# Reviewing substitutions in a minibinder for an SRPBCC domain protein

The target is an SRPBCC domain-containing protein from Bacteroidota.

Target sequence: MKPPVINEVEIGCSPAMILSAFYDPEHLKGWWGVEKSLIELRTGGVFTLAWDYSEAGVKYVSSGLISNFKPAARLCIETMIYVNPERSILGPMTMDISVAKTEIGGHLKVIQDGYQSGGDWDWYHEAVVDAWPKALQFLKNYLESVAK

Starting binder sequence: SPEERLEELAEKAIEIHAKLVRFFIKHWDDLDDPDKQPVLQEMIEELRRIHRELKRLRREIEEEEEEQ

All structures and binding outcomes here are computational predictions, and none comes from an experiment.

## R22L, L47I and R48L

The first design changes the binder's Arg22, which grazes target Ile89, along with Leu47 and Arg48 in helix 2. Leu47 rests against target Leu65, while Arg48 forms a salt bridge with target Glu40 and lies near the like charge of target Arg42. The design ranks far worse than its parent, the starting binder. No reliable pose emerges, and the loss cannot be assigned to any one substitution.

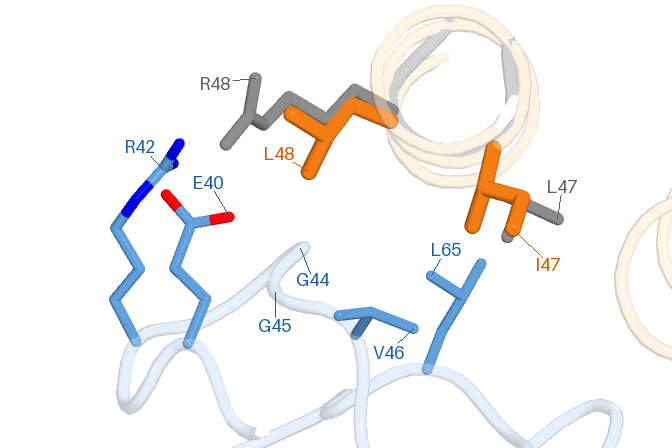
R48L and L47I are overlaid on the parent's pose near target Glu40, Arg42 and Leu65, with old side chains gray, new ones orange and target residues blue. These views use one predicted model apiece and draw its polar contacts as dashes; some don't hold up in repeat predictions, and the text doesn't count them.

## R48I

Here only the binder's Arg48, the partner of target Glu40, is replaced. Predicted binding is much weaker, and again the binder has no dependable placement. Isoleucine offers neither a charge nor side-chain hydrogen bonds, so it probably suits this polar patch poorly.

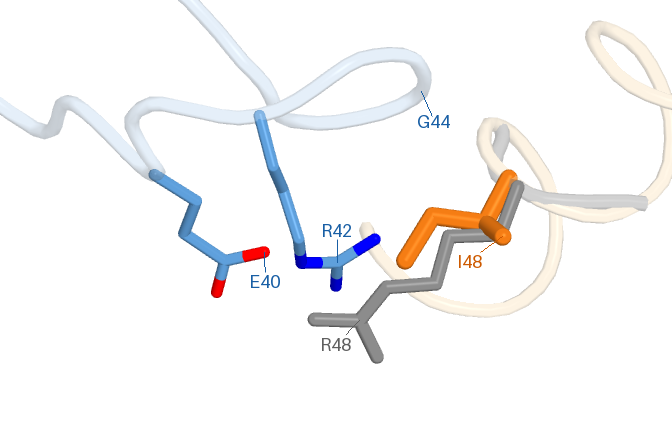
R48I is shown with target Glu40, Arg42 and Gly44.

## A13N

Ala13, in the binder's first helix, lies against target Thr79. With asparagine there, the design is predicted to bind more tightly and becomes the parent.

Asn13 still touches Thr79, which the binder's His17 now leaves. Binder Phe24 gains contact with target Leu38, and binder Arg48 gains a hydrogen bond to the backbone of target Gly44. The benefit may come from this small resettling, since the contact at position 13 does not explain it.

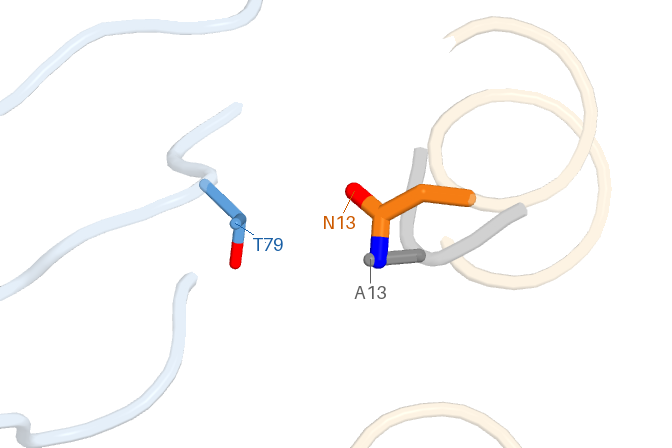
A13N is shown beside target Thr79.

## H17F, L47A and R48I

The binder's His17 hydrogen-bonds to target Ser63 and sits against Gly64 and Ile81. It is replaced together with Leu47, now only brushing target Leu65, and Arg48, which engages target Glu40 and Gly44. The combination is predicted to impair binding severely and yields no trustworthy pose. R48I did as much alone in the starting binder, so little is learned about the other substitutions.

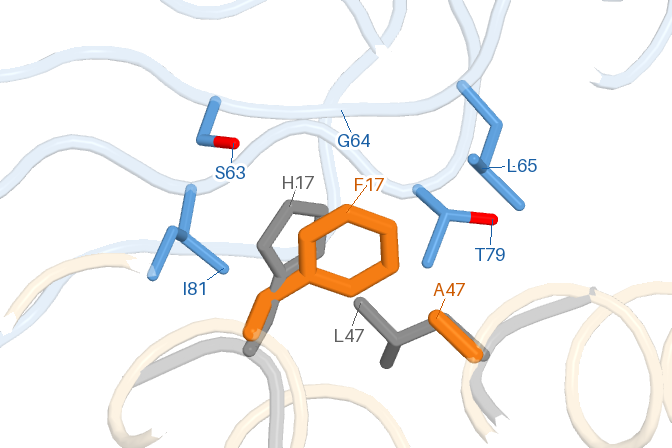
H17F and L47A are shown with target Ser63, Gly64, Leu65 and Ile81.

## I44W

Ile44 in the binder's second helix rests on target Val46. Tryptophan in its place ranks far worse. The indole touches both Val46 and Leu38 on the target, but its bulk may keep the helix from seating well against the strands.

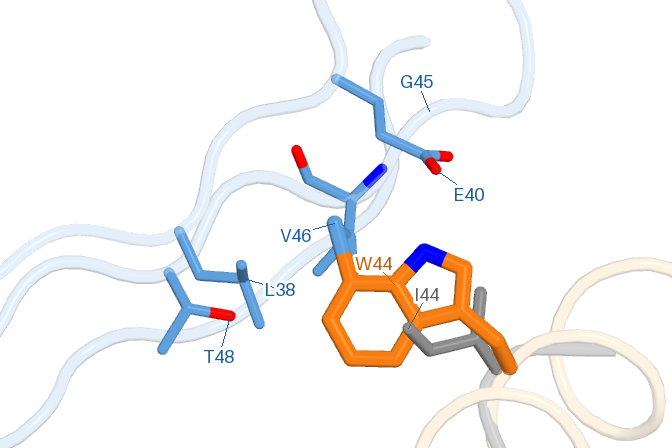
I44W is shown among target Leu38, Glu40, Val46 and Thr48.

## R22I, F24H and I25V

These substitutions all fall in helix 1. The binder's Arg22 skims target Ile89, Phe24 covers target Lys36, Leu38, Thr48 and Ala50, and Ile25 meets target Lys59 and Val61. The design is predicted to bind more weakly.

His24 keeps only Leu38 and Thr48, Val25 moves to target Tyr53 and Val58, and Ile22 makes no lasting contact. A smaller, more polar ring at 24 is a plausible cause, though it is not tested alone.

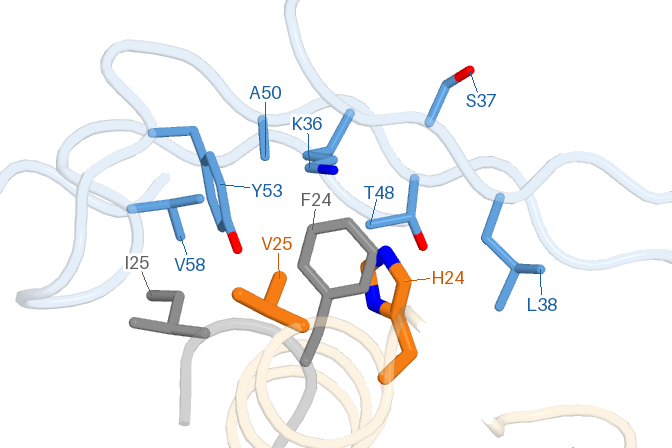
F24H and I25V are shown with target Lys36, Leu38, Thr48, Tyr53 and Val58.

## F24Y, I25Q and W28Y

The binder's Phe24 and Ile25, which lie over target Leu38 and Val61 respectively, change along with Trp28. That loop residue contacts target Glu35, Lys36, Ala50 and Lys59, with a backbone hydrogen bond to Lys36. Predicted binding is far weaker, and no pose is well supported. Making several neighboring packing residues more polar at once may be the problem.

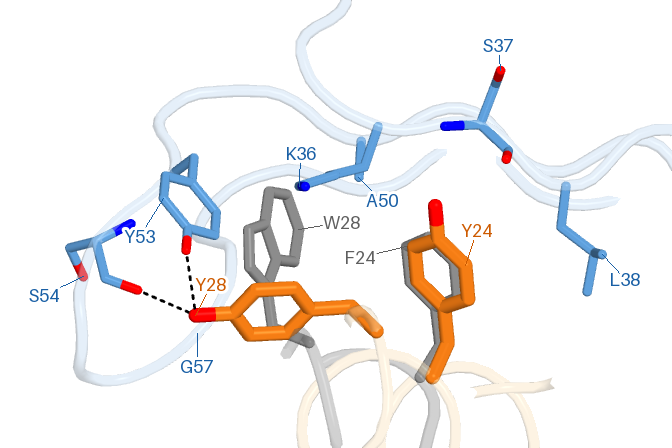
W28Y and F24Y are shown near target Lys36, Leu38, Ala50 and Tyr53.

## A10E

The binder's Ala10, early in helix 1, has no persistent contact with the target. Glutamate leaves the ranking essentially unchanged, and the parent stays. Glu10 also finds no partner, which suggests the position lies outside the interface.

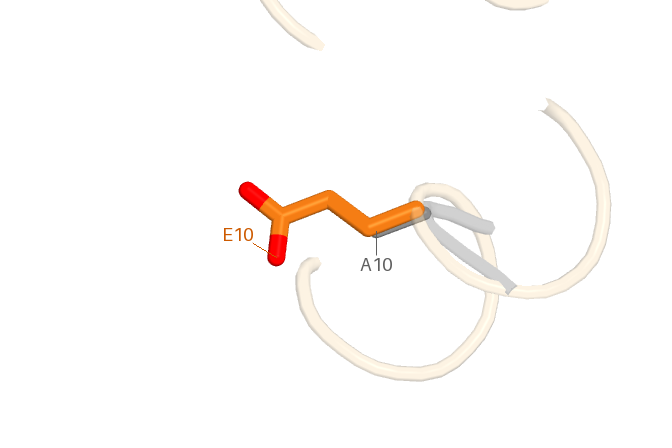
A10E is shown with no target residue near enough to draw.

## L20N, F24L and L40F

In the parent, binder Leu20 lightly touches target Thr48 and Ser63, Phe24 spans the patch from target Lys36 to Ala50, and Leu40 leans on target Leu38. The new design ranks worse.

Asn20 has no stable contact, while Phe40 still meets Leu38. Leu24 loses Lys36 and Ala50, just as histidine did. Reduced hydrophobic coverage at 20 or 24 could account for the result.

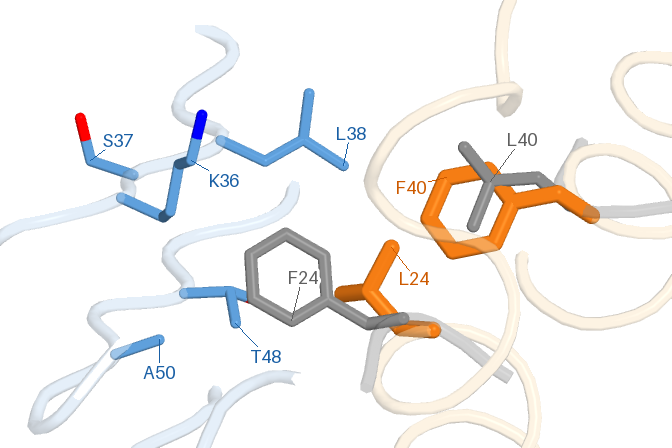
F24L and L40F are shown with target Lys36, Leu38, Thr48 and Ala50.

## I25L

The binder's Ile25 lies against target Lys59 and Val61. Switching to leucine makes no appreciable difference to predicted binding and is not kept. Leu25 touches the same residues, so the branching of this side chain seems to matter little.

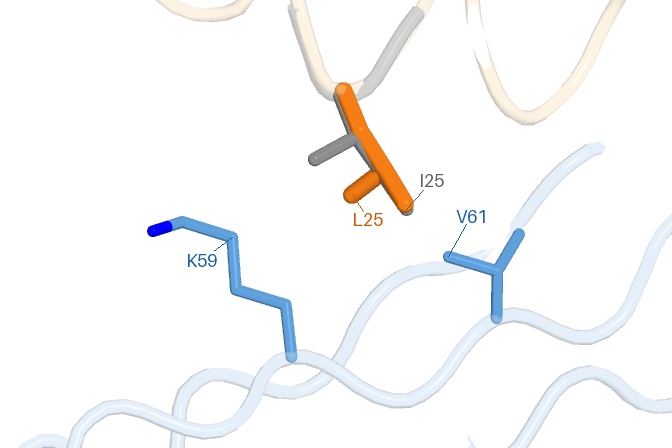
I25L is shown beside target Lys59 and Val61.

## V21I

Val21 of the binder sits among target Val61, Ile81 and Val83. The isoleucine design ranks about level with the parent, which is retained. Ile21 exchanges Val83 for target Ser63, and binder Asn13 hydrogen-bonds to the backbone of target Thr79. Some packing is lost at binder positions 24 and 25, so gains and losses may cancel.

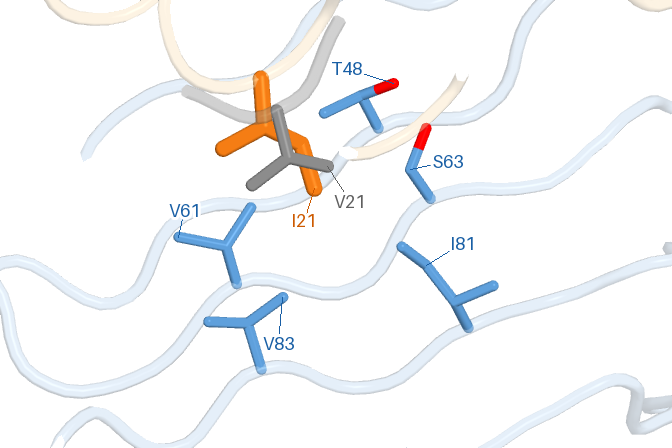
V21I is shown with target Val61, Ser63, Ile81 and Val83.

## I25L, I44V and H51A

This design repeats I25L, beside target Lys59 and Val61, and shortens the binder's Ile44 and His51. Ile44 contacts target Val46, while His51 hydrogen-bonds to target Glu78 and touches Leu65 and Thr79. Predicted binding holds roughly steady, and nothing is carried forward.

Leu25 shifts to target Val58, and Val44 and Ala51 make only glancing contacts. The His51 hydrogen bond therefore appears dispensable.

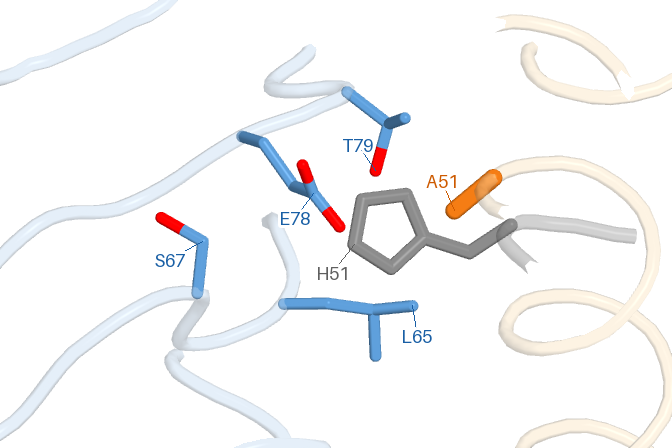
H51A is shown near target Leu65, Glu78 and Thr79.

## W28D, R48N and H51A

The binder's Trp28 gives up its broad contact around target Lys36, Arg48 its salt bridge with target Glu40, and His51 its hydrogen bond to target Glu78. The design ranks about the same, leaving the parent in place.

Asp28 forms a salt bridge with Lys36, and Asn48 keeps the hydrogen bond to the backbone of target Gly44. Set against R48I, this suggests that position 48 needs polarity more than charge, although the accompanying substitutions could mask a cost.

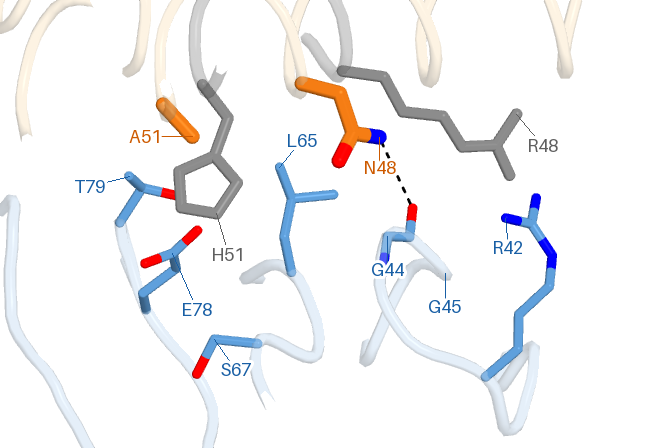
R48N and H51A are shown with target Arg42, Gly44, Leu65 and Glu78.

## V21I, W28E and H51A

The binder's Val21, on target Val61, Ile81 and Val83, changes together with Trp28, by target Lys36, and His51, by target Glu78. This set is predicted to improve binding, and the design becomes the new parent.

Glu28 forms a salt bridge with Lys36, Ile21 meets Val61 and Ser63, and Ala51 is left with faint contacts. Binder Asn13 hydrogen-bonds to the backbone of target Thr79. The charge pair is an attractive explanation, but W28E is never isolated and V21I alone was neutral, so the credit belongs to the combination.

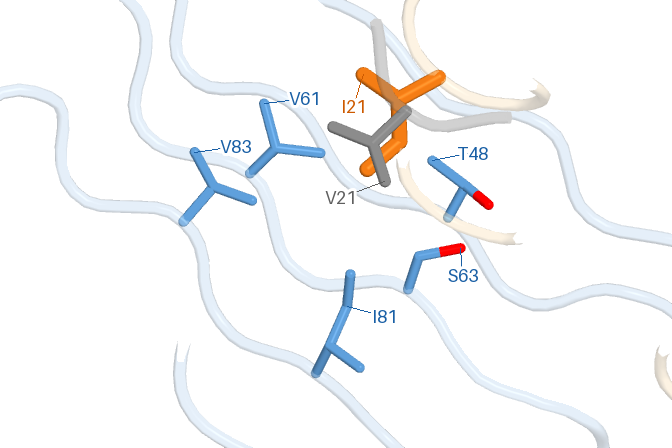
V21I is shown among target Thr48, Val61, Ser63 and Ile81.

## E7A, H17F and R48I

The binder's Glu7 has no regular target contact, whereas His17 hydrogen-bonds to target Ser63 and Arg48 to the backbone of target Gly44. Replacing them all gives a design that ranks far worse and lacks a credible pose. The lost polar contacts at 17 and 48 are likelier causes than E7A.

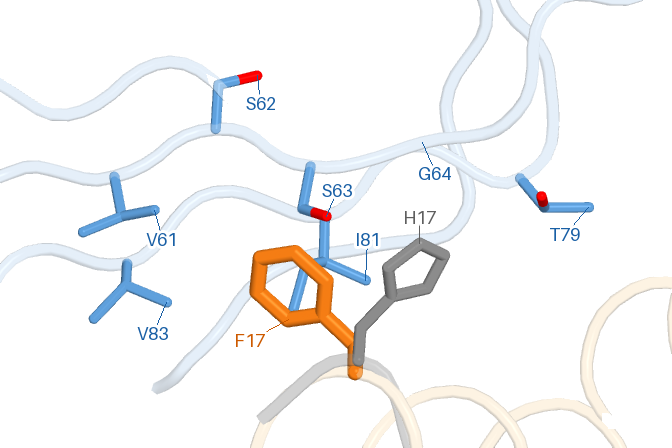
H17F is overlaid on the parent's pose near target Ser63, Gly64 and Ile81.

## H17F

Now the binder's His17 changes alone, at its site on target Ser63, Gly64 and Ile81. The design is predicted to bind much more weakly.

The pose shifts, and Phe17 touches those residues as well as target Leu65 and Thr79. It cannot hydrogen-bond to Ser63, however. That bond probably helps position helix 1, and wider nonpolar contact does not appear to replace it.

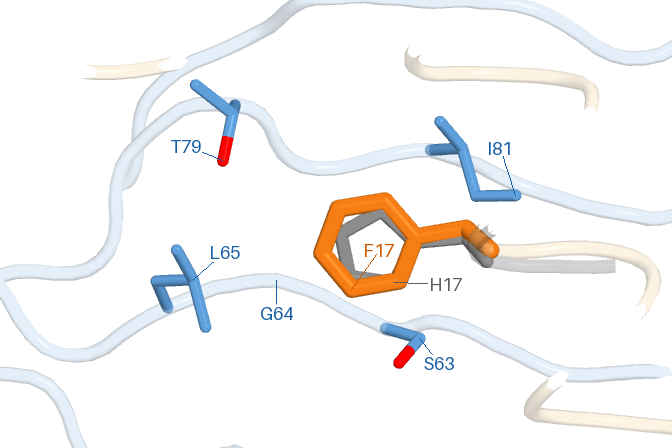
H17F is shown with target Ser63, Gly64, Leu65, Thr79 and Ile81.

## L54I

Leu54, late in the binder's second helix, just reaches target Thr79. Predicted binding is about the same with isoleucine, so the parent stands. Ile54 makes an equally light contact, as might be expected at the rim of the interface.

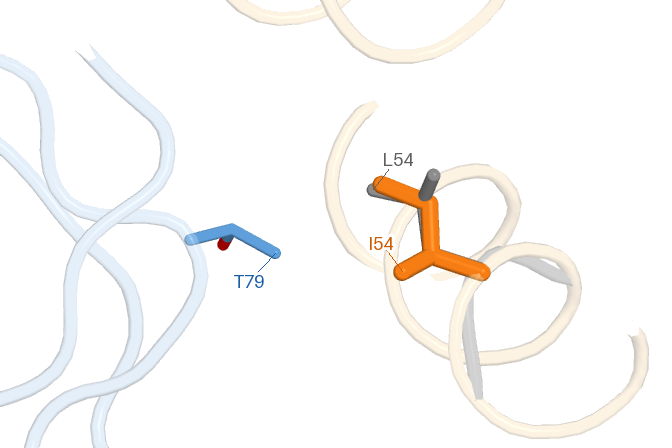
L54I is shown beside target Thr79.

## H17F, I25L and R48I

The binder's His17 and Arg48, partners of target Ser63 and Glu40 respectively, are replaced along with Ile25, which has no consistent contact in this parent. The design ranks far below the parent and has no convincing pose. H17F and R48I were each predicted to impair binding alone, and the previously neutral I25L does not rescue them.

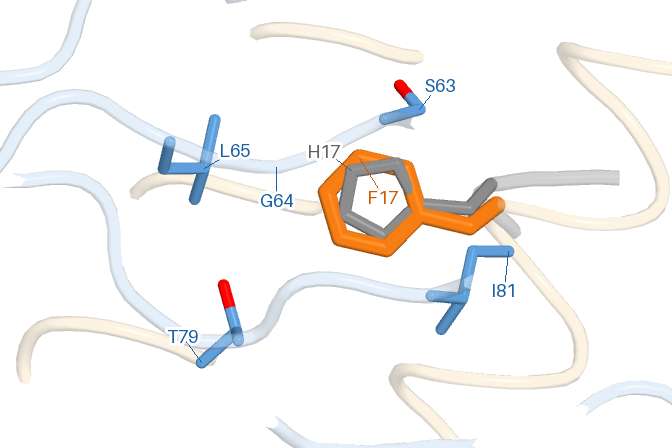
H17F is shown near target Ser63, Gly64 and Ile81.

## I44V

This substitution shortens the binder's Ile44 where it meets target Val46. The ranking hardly moves, and isoleucine is retained. Val44 only brushes target Gly44, Val46 and Leu65. The site seems to accept a slightly smaller side chain far more readily than tryptophan.

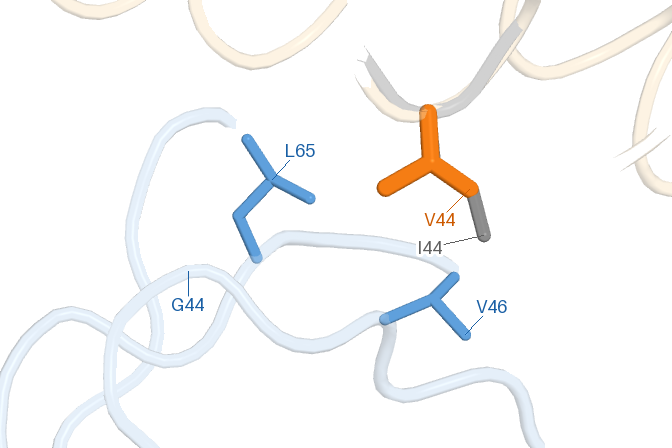
I44V is shown with target Gly44, Val46 and Leu65.

## The final design and the target's preferences

The best design carries A13N, V21I, W28E and H51A. It ranks far better than the starting binder, and its interface is predicted with confidence.

Final binder sequence: SPEERLEELAEKNIEIHAKLIRFFIKHEDDLDDPDKQPVLQEMIEELRRIARELKRLRREIEEEEEEQ

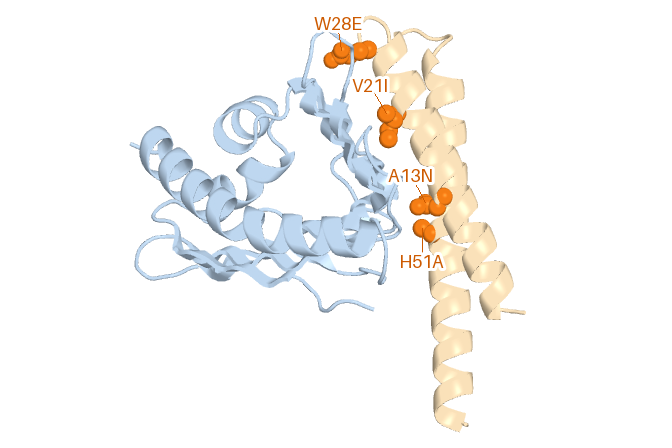
The final complex shows the target in pale blue and the binder in pale orange, with side chains that differ from the start as orange spheres.

The predictions favor polar side chains at binder positions 17 and 48. His17 hydrogen-bonds to target Ser63, and Arg48 engages target Glu40 and the Gly44 backbone, with asparagine tolerated at 48 in one combination. Asparagine is also preferred to alanine at binder position 13, beside target Thr79.

Around these, the models favor moderately sized hydrophobic residues on the target's strands. The binder needs isoleucine or valine at 21, over target Val61, and at 44, over target Val46. Its Leu20, Phe24, Leu40 and Leu47 complete the packing on target Val46, Leu38 and Leu65, although none is tested alone.

At the edges, the best design pairs binder Glu28 with target Lys36 and binder Lys55 with target Glu78. Binder positions 10, 25, 51 and 54 appear to allow some freedom. The predictions argue most clearly against phenylalanine at 17, a nonpolar residue at 48 and a bulky ring at 44, and more tentatively against replacing Phe24.